The target is a gamma-glutamylcyclotransferase AIG2-like domain-containing protein from Oceanithermus.

Target sequence: MEVAGVFAYGSLLPGERYHAVARRAGLLRRTPARLEGHRLYALPAGYPAAVPGAGAVEGELFEFRDLEAALRVLDRFEAADGLYRRVVVRVKTPAGVRRAWAYLAEAAAVARRGGVPWPSGRWRGRRA

Starting nanobody, numbered sequentially along its chain: QVQLVESGGGMVQPGGSLRLSCAASGFTFSKHNMSWVRRAPGKGPEWVSTIIVLFNIPSYAESVEGRFTISRDNAKNTLYLQMNSLKPEDTALYYCAKGRHHKPPGGIDYWGQGTQVTVSS

The predicted pose of the binder on its target:
């Protein structure tokens, strides 16, 4: 099963402040998706982090014109403070399970940053 | 010491245009995301636009997309907001805002004093 794209669950989502980065990276297609076995946290800095654990995170599978090129852009976007690691995960979509890259954090790192549990697992829709 | 000084506000009729400027000092301007945020009377802050340091990508709130244009001049350490097709609901105090870190999604750590934009007949 090849990697289909990137699972986005935070500031890259449509309507979020930085969705333009995904478009710049060559975004072609978005599909609703869920990442099981992960929990979402809100950071004081105003963005979320997903961590392995009991729960689910809601987001979208982003497919790109050129995934390797897109990852170079997204890696630069996500690298700023060293919180996230890019890992392959499986996400549920309406068309079945797909493999995707995701930018995830470790529990200890989220705790050091003052992360607060976000039990819904859904970052989009919280904007005022 | 970080300083952000907004200017260019004023009174304008609906459908009119204004160009806001923000003079920045005390940090390496070209290395930071820069944002415009506004406060309407009796309301909390509303994000308007960010110019993302990664490839200078502009991003806009849905309510202003197509009407407002964010830009920056790194040589002059100045951020701009061109506001066209102004509506009464655009009436607000507009703040220039510096990101906390180089990281694009990060929080905002410094604000200017704001410049008032008033759109009315």
């Amino acid at each position: 099963m090849e990697v289909a794209g990137v699972f986005a669950y935070g500031s890259l989502l449509p309507g979020e402040r930085y969705h333009a980065v995904a478009r710049r990276a060559g975004l072609l297609r978005r599909t609703p998706a869920r990442l099981e076995g992960h929990r979402l946290y809100a950071l004081p800095a105003g963005y979320p982090a997903a961590v392995p654990g009991a729960g689910a995170v809601e987001g979208e599978l982003f497919e790109f014109r050129d995934l390797e090129a897109a990852l170079r852009v997204l890696d630069r976007f996500e690298a700023a403070d060293g919180l996230y690691r890019r890992v392959v995960v499986r996400v549920k979509t309406p068309a079945g399970v797909r493999r995707a890259w995701a930018y995830l954090a470790e529990a200890a790192a989220v705790a050091r940053r003052g992360g607060v549990p976000w039990p819904s697992g859904r970052w989009r829709g919280r904007r005022a | 010491q970080v300083q952000l000084v907004e200017s260019g506000g004023g009174m304008v009729q609906p459908g009119g245009s204004l160009r806001l400027s923000c003079a920045a000092s005390g940090f390496t301007f070209s290395k930071h995301n820069m944002s415009w945020v506004r406060r309407a009377p009796g309301k909390g802050p509303e994000w308007v636009s960010t110019i993302i340091v990664l490839f200078n990508i502009p991003s806009y709130a849905e309510s202003v997309e197509g009407r407002f244009t964010i830009s920056r001049d790194n040589a002059k350490n100045t951020l701009y907001l061109q506001m066209n097709s102004l509506k009464p609901e655009d009436t607000a105090l507009y703040y220039c805002a510096k990101g906390r870190h180089h990281k694009p999604p990060g929080g905002i750590d410094y604000w200017g004093q704001g410049t008032q934009v008033t759109v009315s007949s």

Nothing here is measured in a lab: structures and outcomes alike are computed predictions.

## Step 1

The starting design, the first reference, has no reliably modelled pose. Do I52→K in its CDR2 and K103→I in its CDR3 hurt binding?

Prediction: Yes, binding suffers, and the reference stays. The variant cannot be placed reliably either, so contacts offer no explanation.

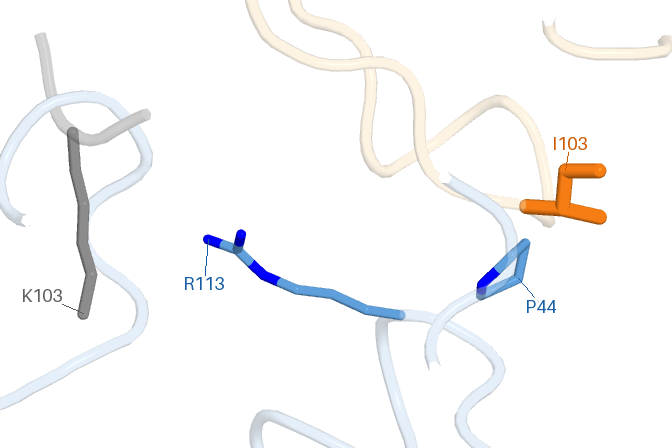
K103→I with the old binder laid onto the new pose, showing the old side chain in gray, the new in orange, and target P44 and R113 in blue. Only one of the repeated predictions is pictured each time, with dashes for its possible hydrogen bonds; the text follows the consensus of the predictions, so the two can differ.

## Step 2

With no contacts yet to go on, is G107→E in CDR3 a help, a hindrance or neither?

Prediction: Neither, really. The pose remains uncertain, and the substitution is not kept.

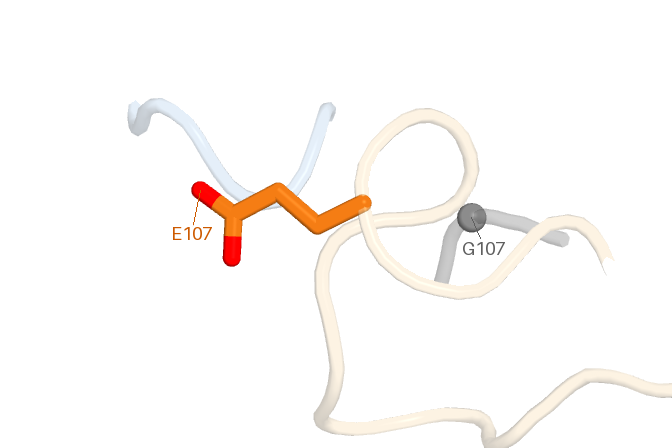
G107→E, with the old binder laid onto the new pose and no target residue near enough to draw.

## Step 3

Which label fits P58→A with S59→G, CDR2 neighbours with no established contacts: beneficial, detrimental or neutral?

Prediction: Beneficial, and this becomes the reference. A credible pose emerges, with both new residues grazing target A20. Contacts so light suggest that the gain comes from a freer backbone.

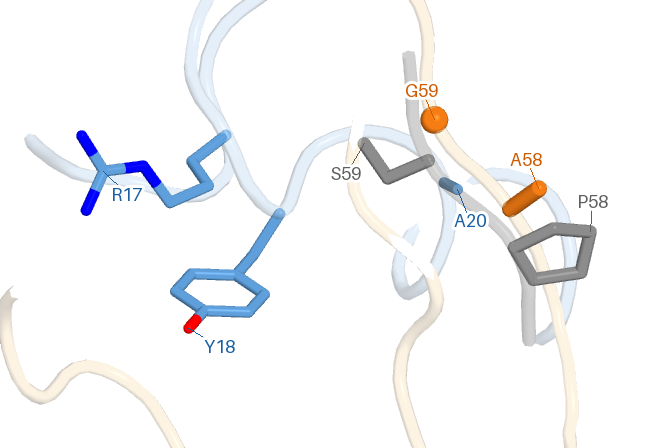
S59→G and P58→A with target R17, Y18 and A20.

## Step 4

Binder H102 in CDR3 has no lasting contact with the target. What happens to binding with H102→P?

Prediction: It probably deteriorates, so histidine stays. The pose becomes uncertain, perhaps because proline restricts the shape of the loop.

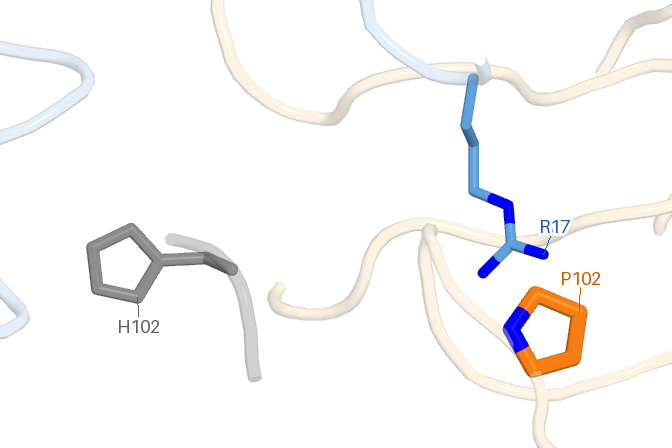
H102→P laid onto the earlier pose, with target R17.

## Step 5

Binder N33 in CDR1 hydrogen-bonds to target Y18. Does N33→V hurt binding?

Prediction: Yes, severely, and the reference stands. No dependable pose remains. Valine's side chain cannot hydrogen-bond, which suggests that the tyrosine needs a polar partner here.

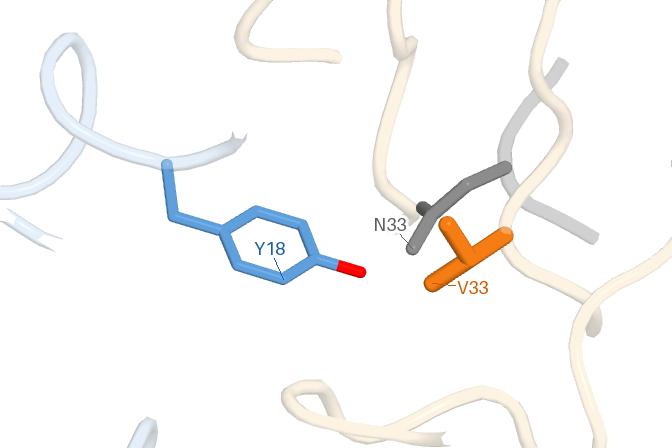
N33→V with target Y18.

## Step 6

Binder I52 rests against target Y18 and V21, binder P104 against target Y18 and F77, and binder G107 shares a backbone hydrogen bond with target A45. What is the verdict on I52→W, P104→W and G107→Y together?

Prediction: A major hindrance, and none is kept. The binder loses its defined placement, possibly because three large rings crowd a surface fitted by smaller residues.

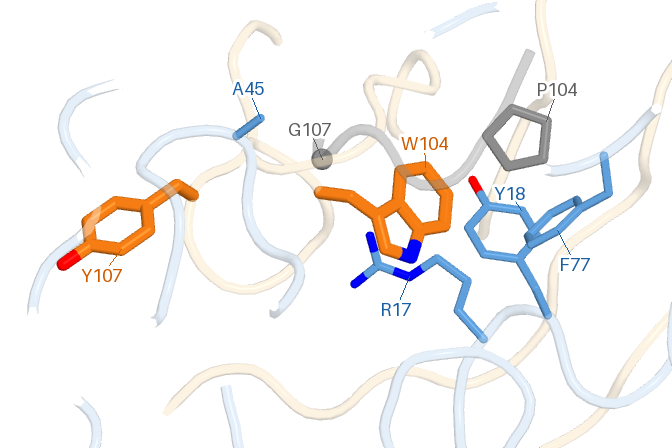
P104→W and G107→Y laid onto the earlier pose, with target R17, Y18, A45 and F77.

## Step 7

Binder L54 in CDR2 lies against target R76 and F77. The CDR3 prolines P104 and P105 both meet target Y18 and F77, and the second also reaches target Y47. Is combining L54→W, P104→V and P105→W beneficial, detrimental or neutral?

Prediction: Strongly detrimental, leaving the reference unchanged. There is no trustworthy pose. Added bulk and lost proline rigidity could both spoil the fit against the target's aromatic rings.

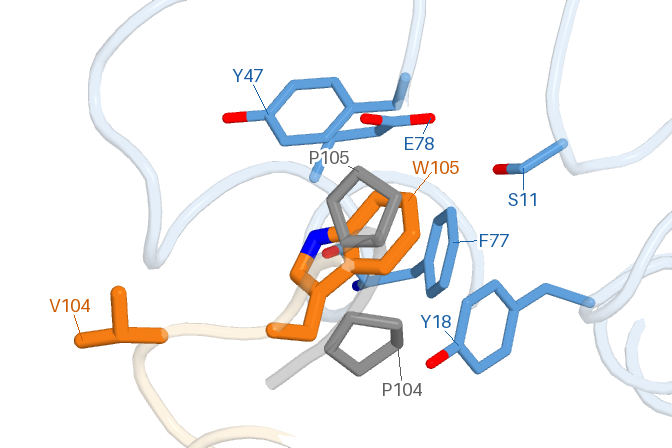
P105→W and P104→V laid onto the earlier pose, with target S11, Y18, Y47, F77 and E78.

## Step 8

In CDR2, I52 contacts target Y18 and V21, F55 nestles among target V21, R24, V73 and R76, and A58 grazes target A20. How does binding respond to I52→L, F55→Y and A58→Y?

Prediction: It probably deteriorates sharply, and the set is dropped. The pose is unresolved. Two substitutions look conservative, but altered branching or an added hydroxyl may disturb close packing, as may the much larger residue at 58.

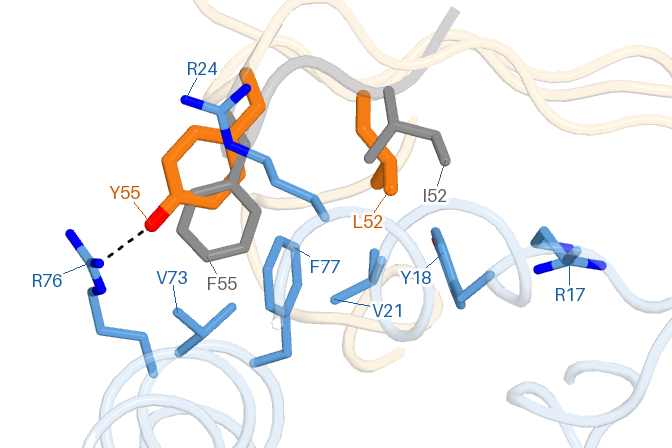
F55→Y and I52→L with target R17, Y18, V21, R24, V73, R76 and F77.

## Step 9

Binder F55 and A58 have those same contacts, and binder G107 has its backbone bond to target A45. Do F55→D, A58→I and G107→M hurt binding?

Prediction: Yes, badly, so the reference holds. No convincing pose is found. Replacing a well-packed ring with a small charged group is a plausible cause, though the three effects cannot be separated.

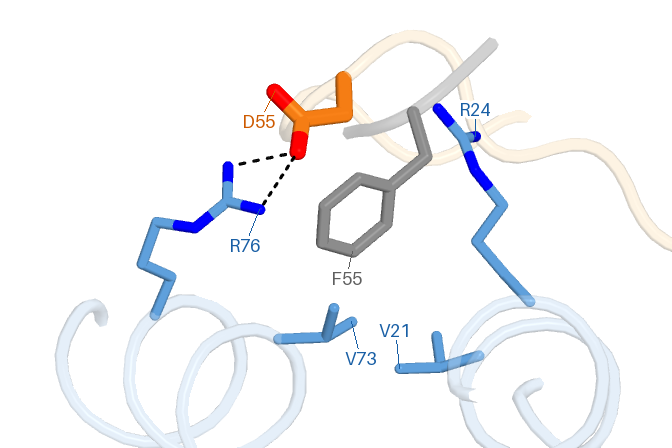
F55→D with target V21, R24, V73 and R76.

## Step 10

Is G107→D, at the glycine whose backbone bonds to target A45, a help, a hindrance or neither?

Prediction: A help, giving a new reference. The aspartate gives up that bond and just brushes target R17 and Y18, while binder F55 takes over from L54 against target F77. Negative charge may suit the nearby arginine, but these faint contacts do not fully explain the gain.

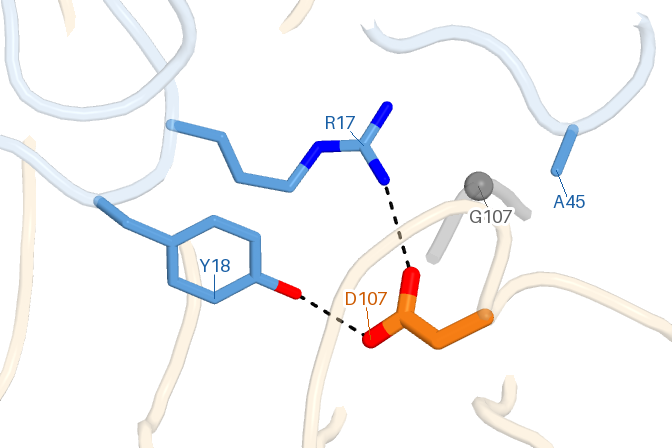
G107→D with target R17, Y18 and A45.

## Step 11

In this reference, binder N33 only skims target Y18. Is N33→D beneficial, detrimental or neutral?

Prediction: Beneficial, and it is carried forward. D33 both hydrogen-bonds to and presses against target Y18, plausibly because a carboxylate is a better acceptor for the tyrosine hydroxyl. Binder L54 reclaims target F77 from binder F55, and binder I52 and F55 both lose target V21.

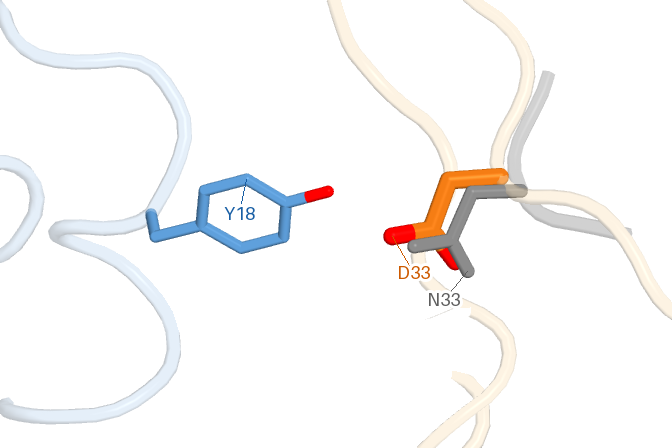
N33→D with target Y18.

## Step 12

Binder F55 now sits against target R24, V73 and R76, binder P104 against target Y18, and binder G106 bonds backbone to backbone with target A45. What happens with F55→W, P104→V and G106→P?

Prediction: Binding probably weakens, and the reference stays. The pose shifts: W55 keeps target R24 and V73, but V104 and P106 make no stable contact. Binder I52 and R100 gain target F77, while binder D33 loses target Y18 and binder W47 loses target G15. The new contacts apparently fail to repay the losses.

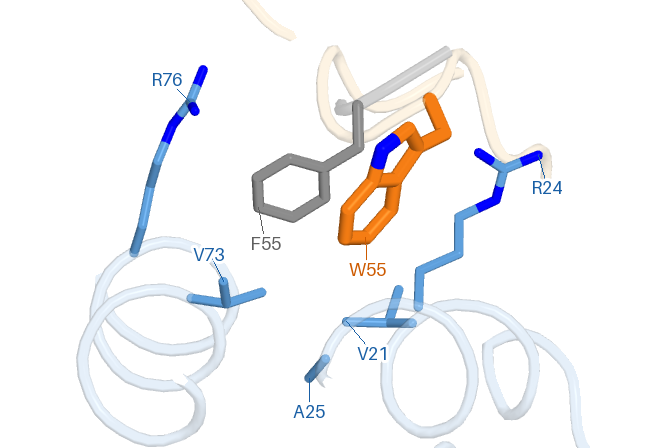
F55→W with target V21, R24, A25, V73 and R76.

## Step 13

Binder K103 leans on target F77 and forms a salt bridge with target E78. Binder G106 bonds to the backbone of target A45, and binder D107 brushes target G46. Do K103→G, G106→S and D107→E help, hinder or do neither?

Prediction: Neither, really, and they are not adopted. The binder shifts, and none of the new residues holds a steady contact. The lost interactions may be dispensable, but the contacts do not explain the level result.

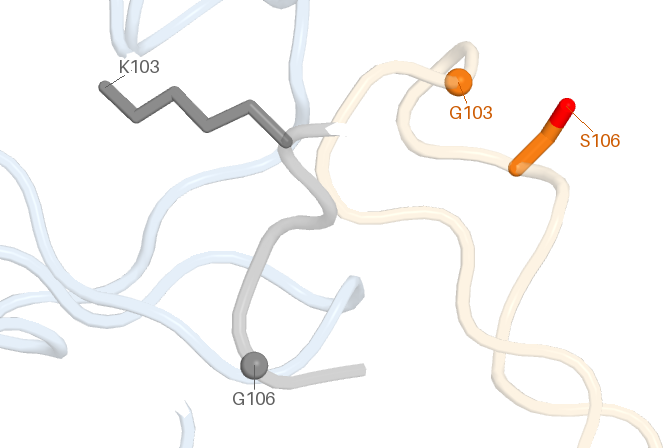
K103→G and G106→S, with the old binder laid onto the new pose and no target residue near enough to draw.

## Step 14

Binder G59 lightly touches target A20, and binder G106 has its backbone bond to target A45. Is G59→S with G106→A beneficial, detrimental or neutral?

Prediction: Detrimental, so both glycines stay. S59 hydrogen-bonds to the backbone of target R17, but binder A106 has no lasting contact and binder L54 loses target R76. Either glycine may permit a backbone shape that other residues resist.

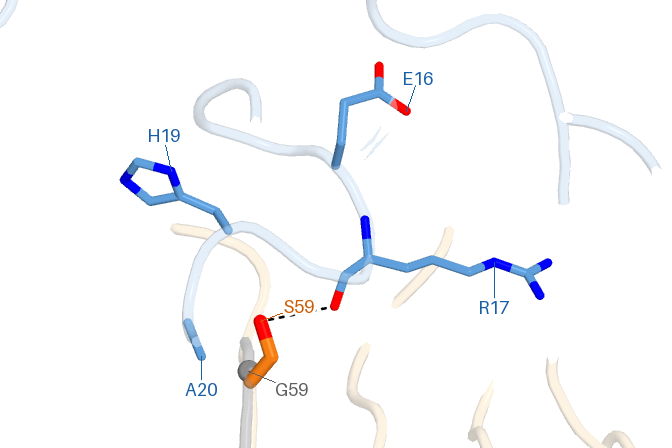
G59→S with target E16, R17, H19 and A20.

## Step 15

What happens to binding with G59→S alone, at the glycine beside target A20?

Prediction: It probably deteriorates, and the reference is retained. Serine again bonds to the backbone of target R17. However, binder D33 and W47 stop packing against target Y18 and G15 respectively, and the salt bridge from binder E65 to target R23 disappears. The added hydrogen bond seems to come at the expense of the wider fit.

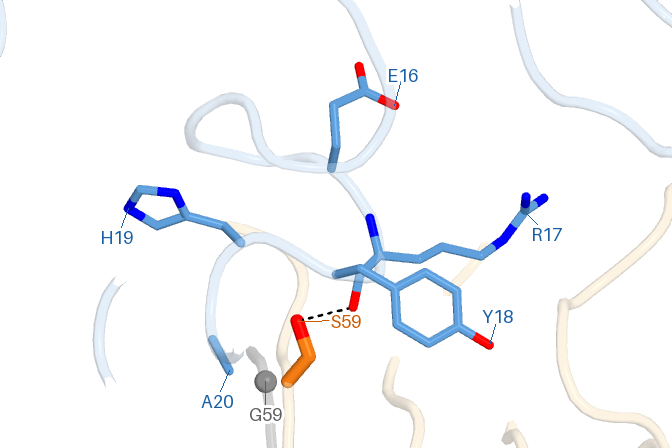
G59→S with target E16, R17, Y18, H19 and A20.

## Step 16

Binder I52 contacts target Y18, binder L54 contacts target R76 and F77, and binder R100 just reaches target A45. Do I52→F, L54→V and R100→F hurt binding?

Prediction: Yes, greatly, and all are discarded. The binder can no longer be placed reliably. A bulkier residue at 52 and a shorter one at 54 may misfit the target, though the lost arginine could also matter.

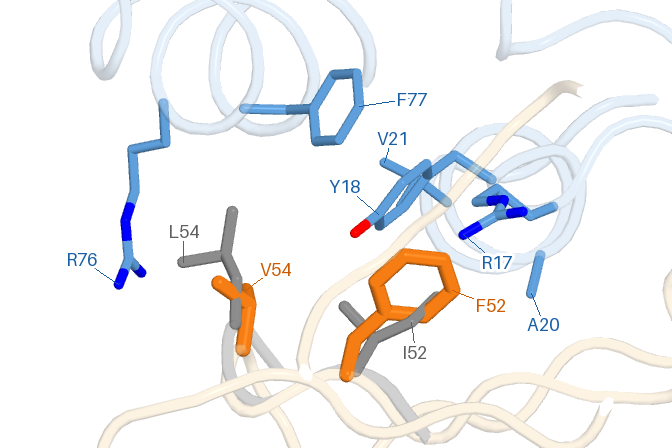
L54→V and I52→F laid onto the earlier pose, with target R17, Y18, A20, V21, R76 and F77.

## Step 17

Binder F55 lies against R24, V73 and R76 on the target's helices. Is F55→V a help, a hindrance or neither?

Prediction: A major hindrance, so phenylalanine stays. This substitution alone leaves the pose undefined. Valine is hydrophobic too, but probably too short to span the surface that the ring covers.

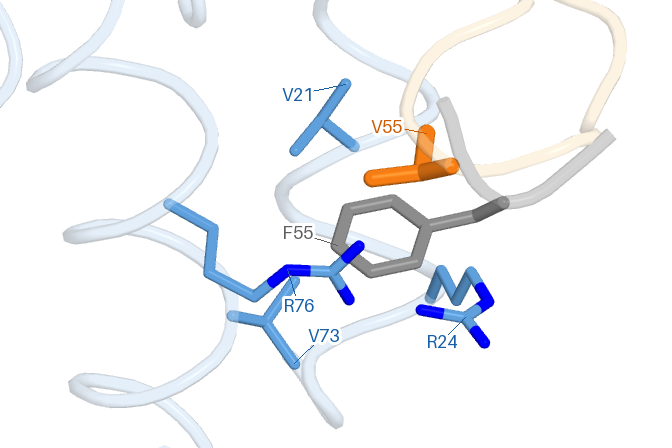
F55→V with target V21, R24, V73 and R76.

## Step 18

In CDR3, G99 has no stable contact, K103 meets target F77 and E78, and P104 rests on target Y18. What happens to binding with G99→I, K103→G and P104→Q?

Prediction: It probably improves, and this becomes the reference. I99 settles against target R17, G103 grazes target A80, and Q104 packs against that alanine and hydrogen-bonds to its backbone. Binder P105 gains target Y18, and framework V37 and W47 gain target A128, although W47 loses target G15. The loop seems to reseat favorably, but no single substitution can take the credit.

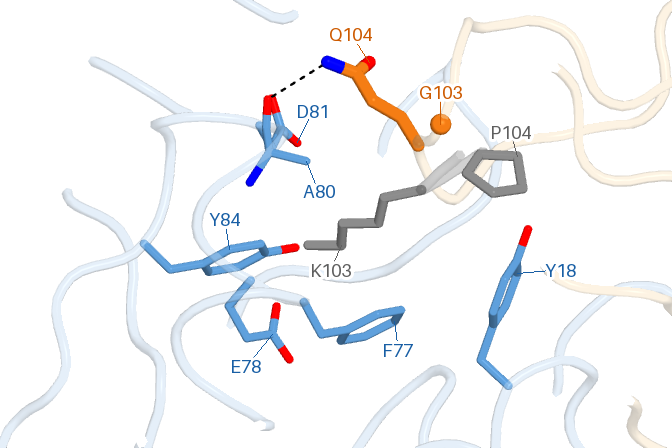
P104→Q and K103→G with target Y18, F77, E78, A80, D81 and Y84.

## The best design

The design from step 18 is the best overall, predicted to bind far better than the start and with a confidently modelled interface. It carries N33→D, P58→A, S59→G, G99→I, K103→G, P104→Q and G107→D.

Final sequence: QVQLVESGGGMVQPGGSLRLSCAASGFTFSKHDMSWVRRAPGKGPEWVSTIIVLFNIAGYAESVEGRFTISRDNAKNTLYLQMNSLKPEDTALYYCAKIRHHGQPGDIDYWGQGTQVTVSS

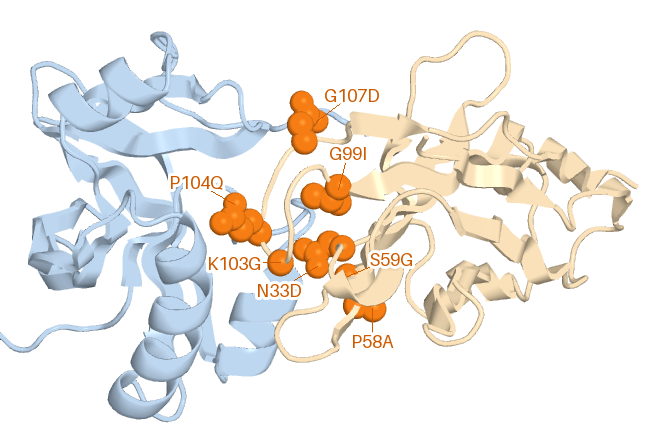
The final complex, with the target in pale blue, the binder in pale orange and side chains that differ from the start as orange spheres.

## What does this target want from a binder?

The predictions favor a hydrophobic CDR2: I52 on target Y18, L54 on target R76 and F77, F55 on target R24, V73 and R76, and I57 on target A20, V21 and R24. Of these, the evidence is clearest for phenylalanine at 55. Nearby, glycine is preferred to serine at 59.

They also favor aspartate at binder positions 33 and 107, each supported by a single substitution. In the final model, D33 hydrogen-bonds to target Y18, while D107 forms a salt bridge with target R126 and a backbone bond with target A45.

Elsewhere in CDR3, the favored arrangement has hydrophobic I99 and the G106 backbone on target R17, polar Q104 on target A80, and compact P105 on target Y18 and F77. The framework contributes too, with V37, P45 and W47 around target A128 and acidic E65 paired with target R23.

The predictions disfavor valine at binder position 33 or 55 and proline at 102. Every combination that introduces a new aromatic side chain also fares worse, although none isolates the ring as the cause.